Designing a minibinder for a bacterial DUF4760 domain-containing protein

Target sequence: MTRHFIFKNYWWLGLLLGSTSAGAAYHFGGDDRVGLVGAAIAGTLGFYYFVQQQKLSETELFHNLFTAFNARYDQMNDQLAEIADRASDLTAADRNLIVDYFNLCAEEYLFYKEGYIHRDVWRFWCRGMLWYLRRHPFRDIWHDEVKSESFYGLSFSVIEQGAA

Starting binder: MSFSEQLLRVLFYDFIFESDFFDLFNNQDDPEEFEEEFFRRAEEFFDENGFGELDEEYYEILREYFEILLGIWLRHQRHKERE

Here is the predicted structure of the unmutated complex.
Amino acid sequence: MTRHFIFKNYWWLGLLLGSTSAGAAYHFGGDDRVGLVGAAIAGTLGFYYFVQQQKLSETELFHNLFTAFNARYDQMNDQLAEIADRASDLTAADRNLIVDYFNLCAEEYLFYKEGYIHRDVWRFWCRGMLWYLRRHPFRDIWHDEVKSESFYGLSFSVIEQGAA
Amino acid sequence: MSFSEQLLRVLFYDFIFESDFFDLFNNQDDPEEFEEEFFRRAEEFFDENGFGELDEEYYEILREYFEILLGIWLRHQRHKERE
């Protein structure tokens, strides 16, 4: 959140901080004021470069995360839907798949908390999570797994709030 | 990675994290409509940010990101249809 404020506003933040720093350098720098103003400008350009490199890094992270998340979910989707429709008679493989889905959801939540996932994408994912958790096999296994797993703080209430 | 590619990817951050970008996920009924609206919005955004008409190199980069967003959209559509 704070990072996104800087990413959205850094152009005018740089102007504000750069102008203030240059102004202070001019008024208090005495015989050194030209060099100090130059340092303020260089620092401002360095700030802009740093912010832009961070934005590039996050865009690359977006690319890598969502490629991986999309691939993992696509491998599970048909089997998860079949388990949801079948009602009962879970195999050990079925339980493992459900746990793998919960681990995917937990990892997605971790990156959402870190500010890498758009609020609307998180909302979409939470609606999907609720669709599964309304069903007994998923809800029962979820209840058992949260006894021993933190899931990075992911809870039913977090998922309900995200889905709104 | 070339400088122009880096600049496009930096601006792609701004394109994706605009507050209303993902509202298009609710208004599109099939993949062709989603693709048309994505590229329409992308062309408008990058034109406003000084890129003008996108050349083939930039269009190929945008298609990388489109494929990722298509995956997110398809996951959303599956649950929308189930409700």

All structures and effects described here are a model's predictions, plausible but untested by experiment.

1. Q: How does F17M + R75K, in binder helices 1 and 4, compare with the starting design? A: Predicted binding is much weaker, so the start remains the incumbent. M17 trades target H4 and H118 for F62, while binder R9 and Y13 lose hydrogen bonds. K75 keeps arginine's partners, including the salt bridge to target E108. Neither mutation can be blamed alone.

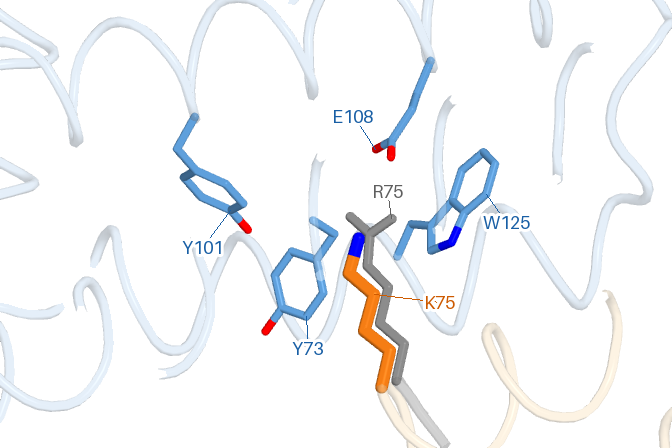
R75K beside target Y73, E108 and W125, with the old side chain gray, the new one orange and target residues blue. In every panel, a dashed line is a polar contact in that particular model; the text counts only contacts that most of the models share.

2. Q: What does S19L do in the loop after binder helix 1? A: Predicted binding is essentially unchanged, and the incumbent stays. Serine only grazes target D120, and leucine only grazes H118. Nearby contacts reshuffle, but the added hydrophobic bulk appears to find little to cover.

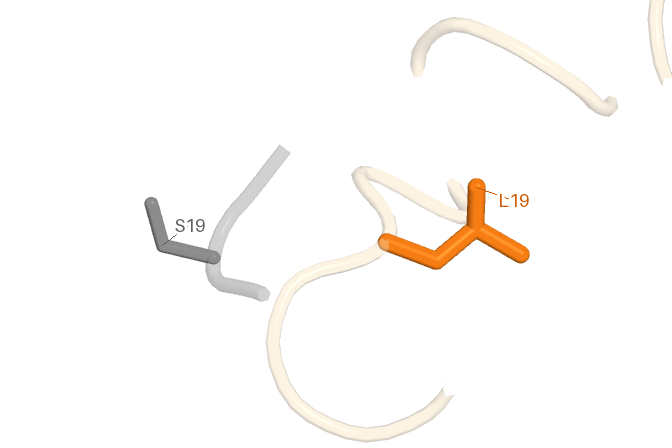
S19L, with the old binder superimposed on the new pose.

3. Q: How does Y13R in helix 1 fare? A: The predicted effect is negative, and it is dropped. Arginine forms a salt bridge with target E58 and meets T59, but gives up tyrosine's hydrogen bond to H4 and its contacts with F7 and K55. The charge pair apparently cannot replace the ring's broad fit.

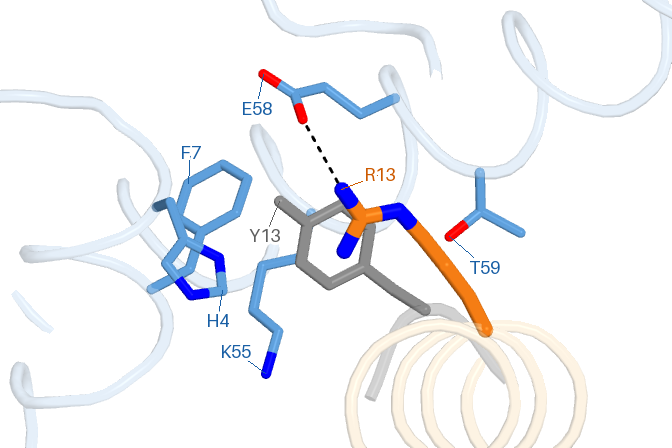
Y13R with target H4, F7, K55, E58 and T59.

4. Q: What follows from F12Y + F17V, both in helix 1? A: The predicted effect is neutral, so neither is kept. Y12 adds target F62 to its contact with T59, and V17 still reaches H4 and H118. Position 17 seems not to require a ring, although Y12 could be masking a loss.

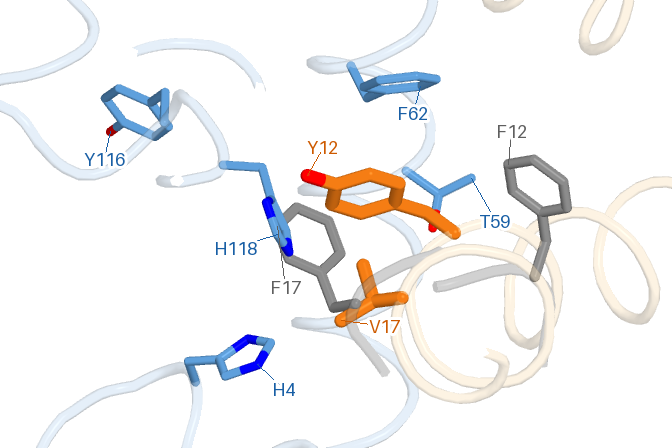
F12Y + F17V near target H4, T59, F62 and H118.

5. Q: What happens with I68F + H79I in helix 4? A: Predicted binding weakens, and the incumbent holds. F68 stays against target F62, H63 and F66 but loses a backbone hydrogen bond with N70. I79 keeps G128 and gains R127, but loses Y132 and histidine's hydrogen bond to Y73. Either change could be responsible.

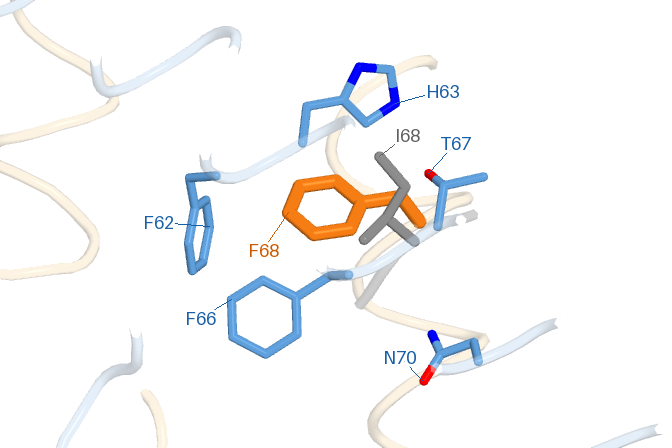
I68F among target F62, H63, F66 and N70.

6. Q: What is the effect of R78W, late in helix 4? A: Predicted binding is stronger, making this candidate the incumbent. Arginine rested against target N77, whereas tryptophan lies against A81 and W131, and binder R82 gains a backbone hydrogen bond with W131. The broad indole ring probably suits this nonpolar patch better than a charged chain.

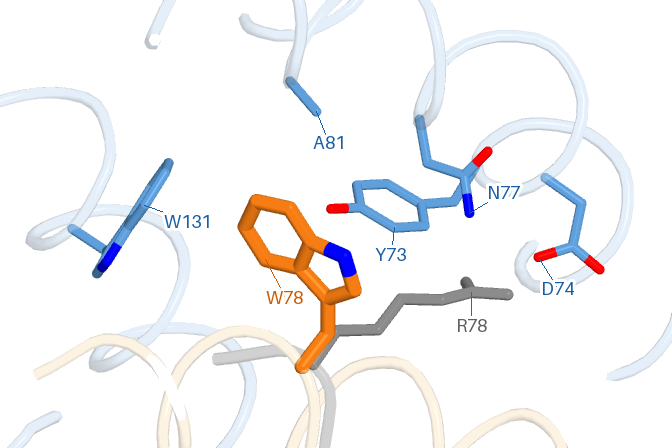
R78W with target N77, A81 and W131.

7. Q: How does R9M in helix 1 compare? A: Its predicted effect is negative, so R9 stays. In the incumbent, arginine touches target L56, makes a backbone hydrogen bond with T59 and pairs with E60. Methionine holds no lasting contact, suggesting that positive charge helps secure this side chain near the acidic E60.

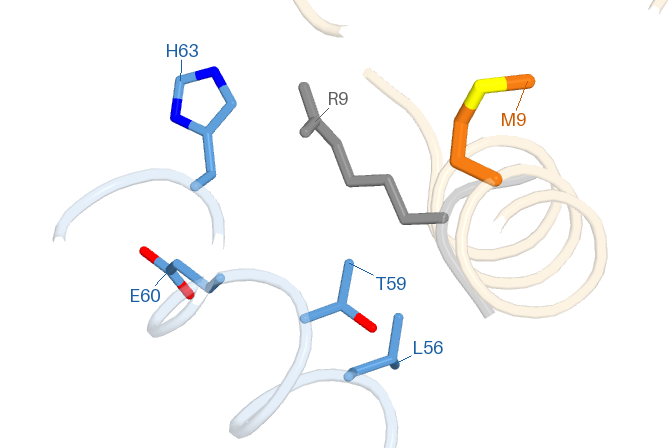
R9M near target L56, T59 and E60.

8. Q: What does H76Y + H79F do in helix 4? A: The predicted effect is positive, and both join W78 in the new incumbent. Y76 keeps target F124 and adds a hydrogen bond to R127. F79 replaces a hydrogen bond to target Y73 with nonpolar contact, retaining G128, W131 and Y132. Larger, more hydrophobic rings plausibly suit this aromatic surface, though the credit cannot be divided here.

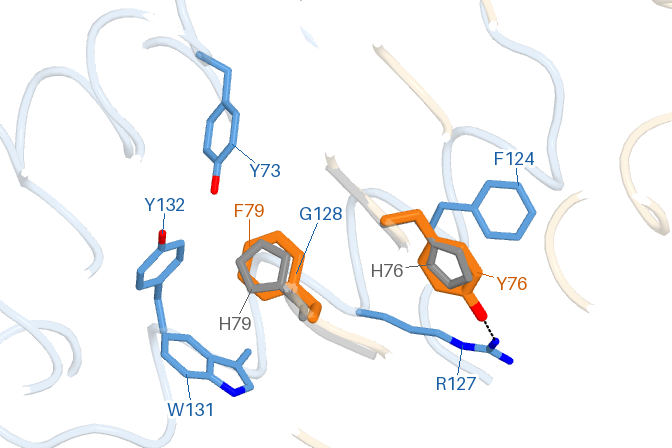
H76Y + H79F with target Y73, F124, R127, W131 and Y132.

9. Q: What comes of I16Y + Y76L, in helices 1 and 4? A: Predicted binding holds level, and the incumbent is retained. Where I16 only brushed target H118, tyrosine settles against both H118 and F62. L76 keeps F124 but has no hydroxyl to bond with R127. A gain and a loss may be cancelling.

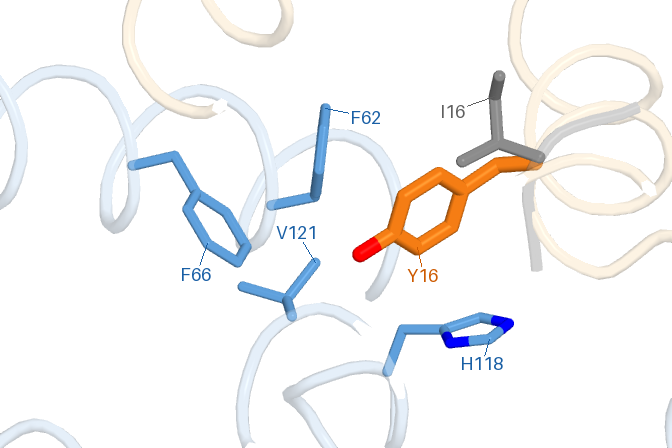
I16Y near target F62 and H118.

10. Q: How does F17I + S19N, in helix 1 and the following loop, fare? A: Predicted binding is weaker, so both are discarded. Residue 17 exchanges target F62 and H118 for H4. N19 gains a backbone hydrogen bond with H118, which binder F22 no longer touches. The rearrangement may be costly, but neither mutation is tested alone.

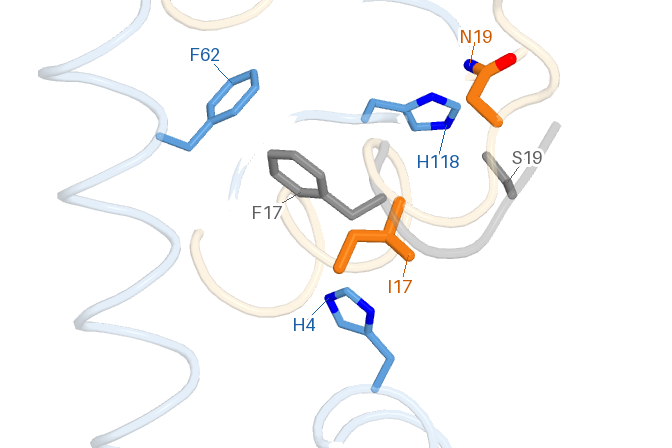
F17I + S19N with target H4, F62 and H118.

11. Q: What does F79L do in helix 4? A: The predicted effect is strongly negative, and F79 stays. Leucine keeps target G128, W131 and Y132 and adds a backbone hydrogen bond with W131, but misses Y73. Binder Y76 also loses its bond to R127. Histidine and phenylalanine both reach Y73 while isoleucine and leucine do not, so a ring seems to matter.

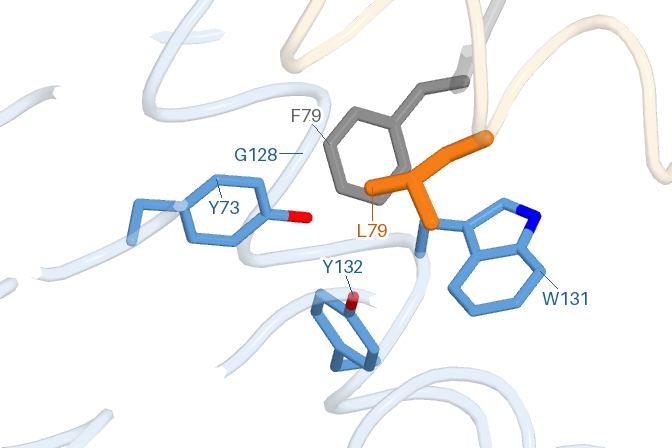
F79L among target Y73, G128, W131 and Y132.

12. Q: What about E18H + Y76L, in the loop after helix 1 and in helix 4? A: Predicted binding is weaker, leaving the incumbent in place. H18 loses glutamate's contact with the positively charged target K8, and L76 again keeps F124 without bonding to R127. Since Y76L was neutral alongside I16Y, either E18H is costly or Y16 was compensating.

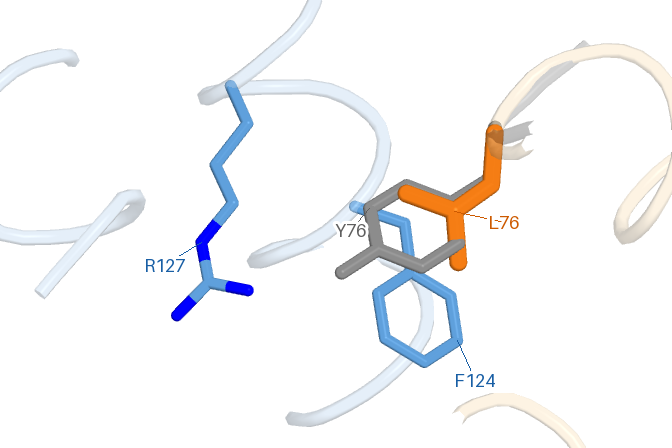
Y76L beside target F124 and R127.

13. Q: How does I68Q in helix 4 compare? A: There is no appreciable predicted effect, and I68 is kept. Glutamine leaves target F62 and H63, stays against F66 and forms side-chain hydrogen bonds with T67 and N70. These polar links seem to offset the lost nonpolar contact.

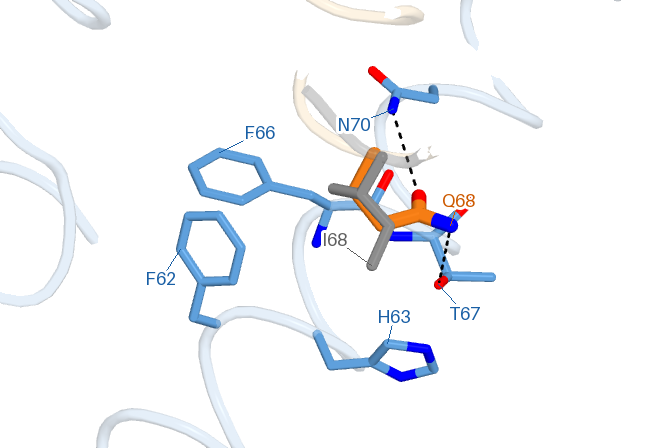
I68Q with target F62, H63, F66, T67 and N70.

14. Q: And I68V at the same position? A: Predicted binding is about equal, so the incumbent stands. Valine preserves the contacts with target F62, H63 and F66 and the backbone hydrogen bond with N70. Isoleucine's extra carbon appears dispensable.

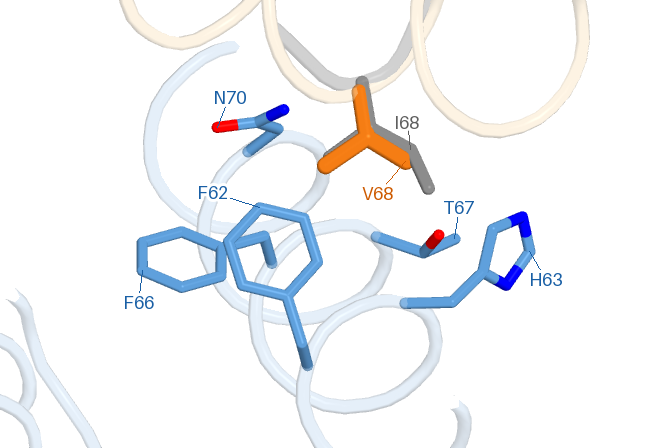
I68V with target F62, H63, F66 and N70.

15. Q: What results from Y65E + W78M in helix 4? A: Predicted binding is far weaker, and neither is adopted. E65 hydrogen-bonds to target H63 but loses tyrosine's contacts with T59 and F62. M78 keeps A81 but loses W131. Each removes a ring from an aromatic partner, so both may contribute.

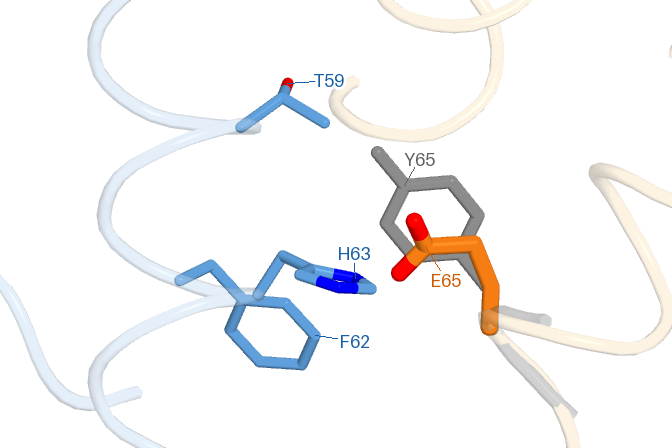
Y65E near target T59, F62 and H63.

16. Q: What does N27E do in helix 2? A: The predicted effect is negligible, and the incumbent remains. Neither side chain makes sustained contact with the target, which probably explains the indifference. Binder D23 sits near the like-charged target D120 without evident cost.

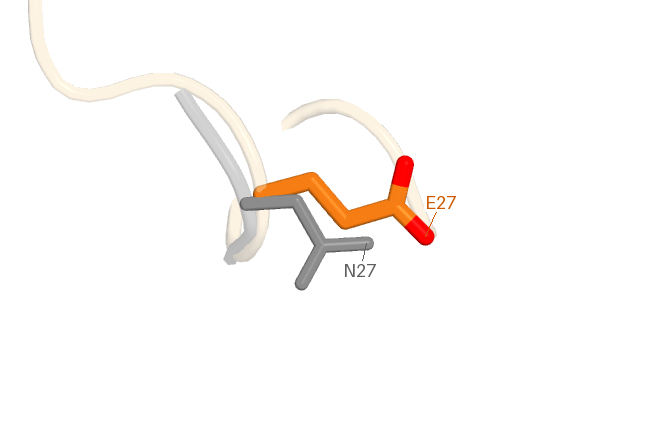
N27E, with no target residue close enough to draw.

17. Q: How does W78L in helix 4 fare? A: The predicted effect is strongly negative, so W78 stays. Leucine loses target A81 and W131 and only skims Y73 and N77. Like arginine and methionine, it fails to engage W131, suggesting that tryptophan's size and flat face matter beyond hydrophobicity.

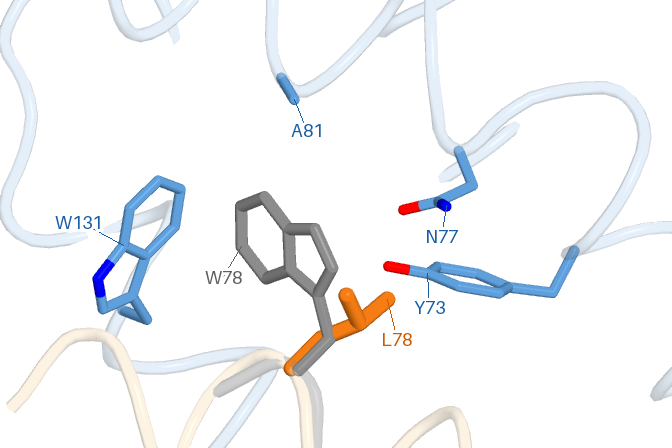
W78L with target Y73, N77, A81 and W131.

The best design overall is candidate 8, which carries H76Y + R78W + H79F and is predicted to bind more strongly than the start, with a confidently modelled interface.

Final binder: MSFSEQLLRVLFYDFIFESDFFDLFNNQDDPEEFEEEFFRRAEEFFDENGFGELDEEYYEILREYFEILLGIWLRYQWFKERE

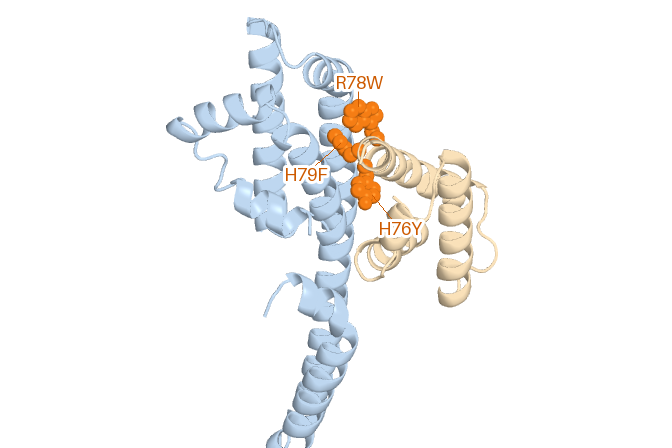
The final complex, with the target pale blue, the binder pale orange and side chains that differ from the start as orange spheres.

The predictions favor aromatic side chains late in binder helix 4: tryptophan at 78 against target A81 and W131, and phenylalanine at 79 among Y73, G128, W131 and Y132. Y76 meets target F124 and R127, although its own contribution is unresolved. In helix 1, they favor a positive R9 near target E60 and the ring of Y13 against H4, F7, K55 and E58.

The modelled interface also rests on binder Y65 against target F62, F22 and F25 against F124, and the salt bridges from binder D14 to K55 and R75 to E108, none of which was changed alone. Position 68 accepts isoleucine, valine or glutamine, while S19L and N27E make little difference. On these predictions, avoid leucine at 78 or 79, methionine at 9 and arginine at 13, and be wary of F17M + R75K and Y65E + W78M, both of which sharply weaken predicted binding.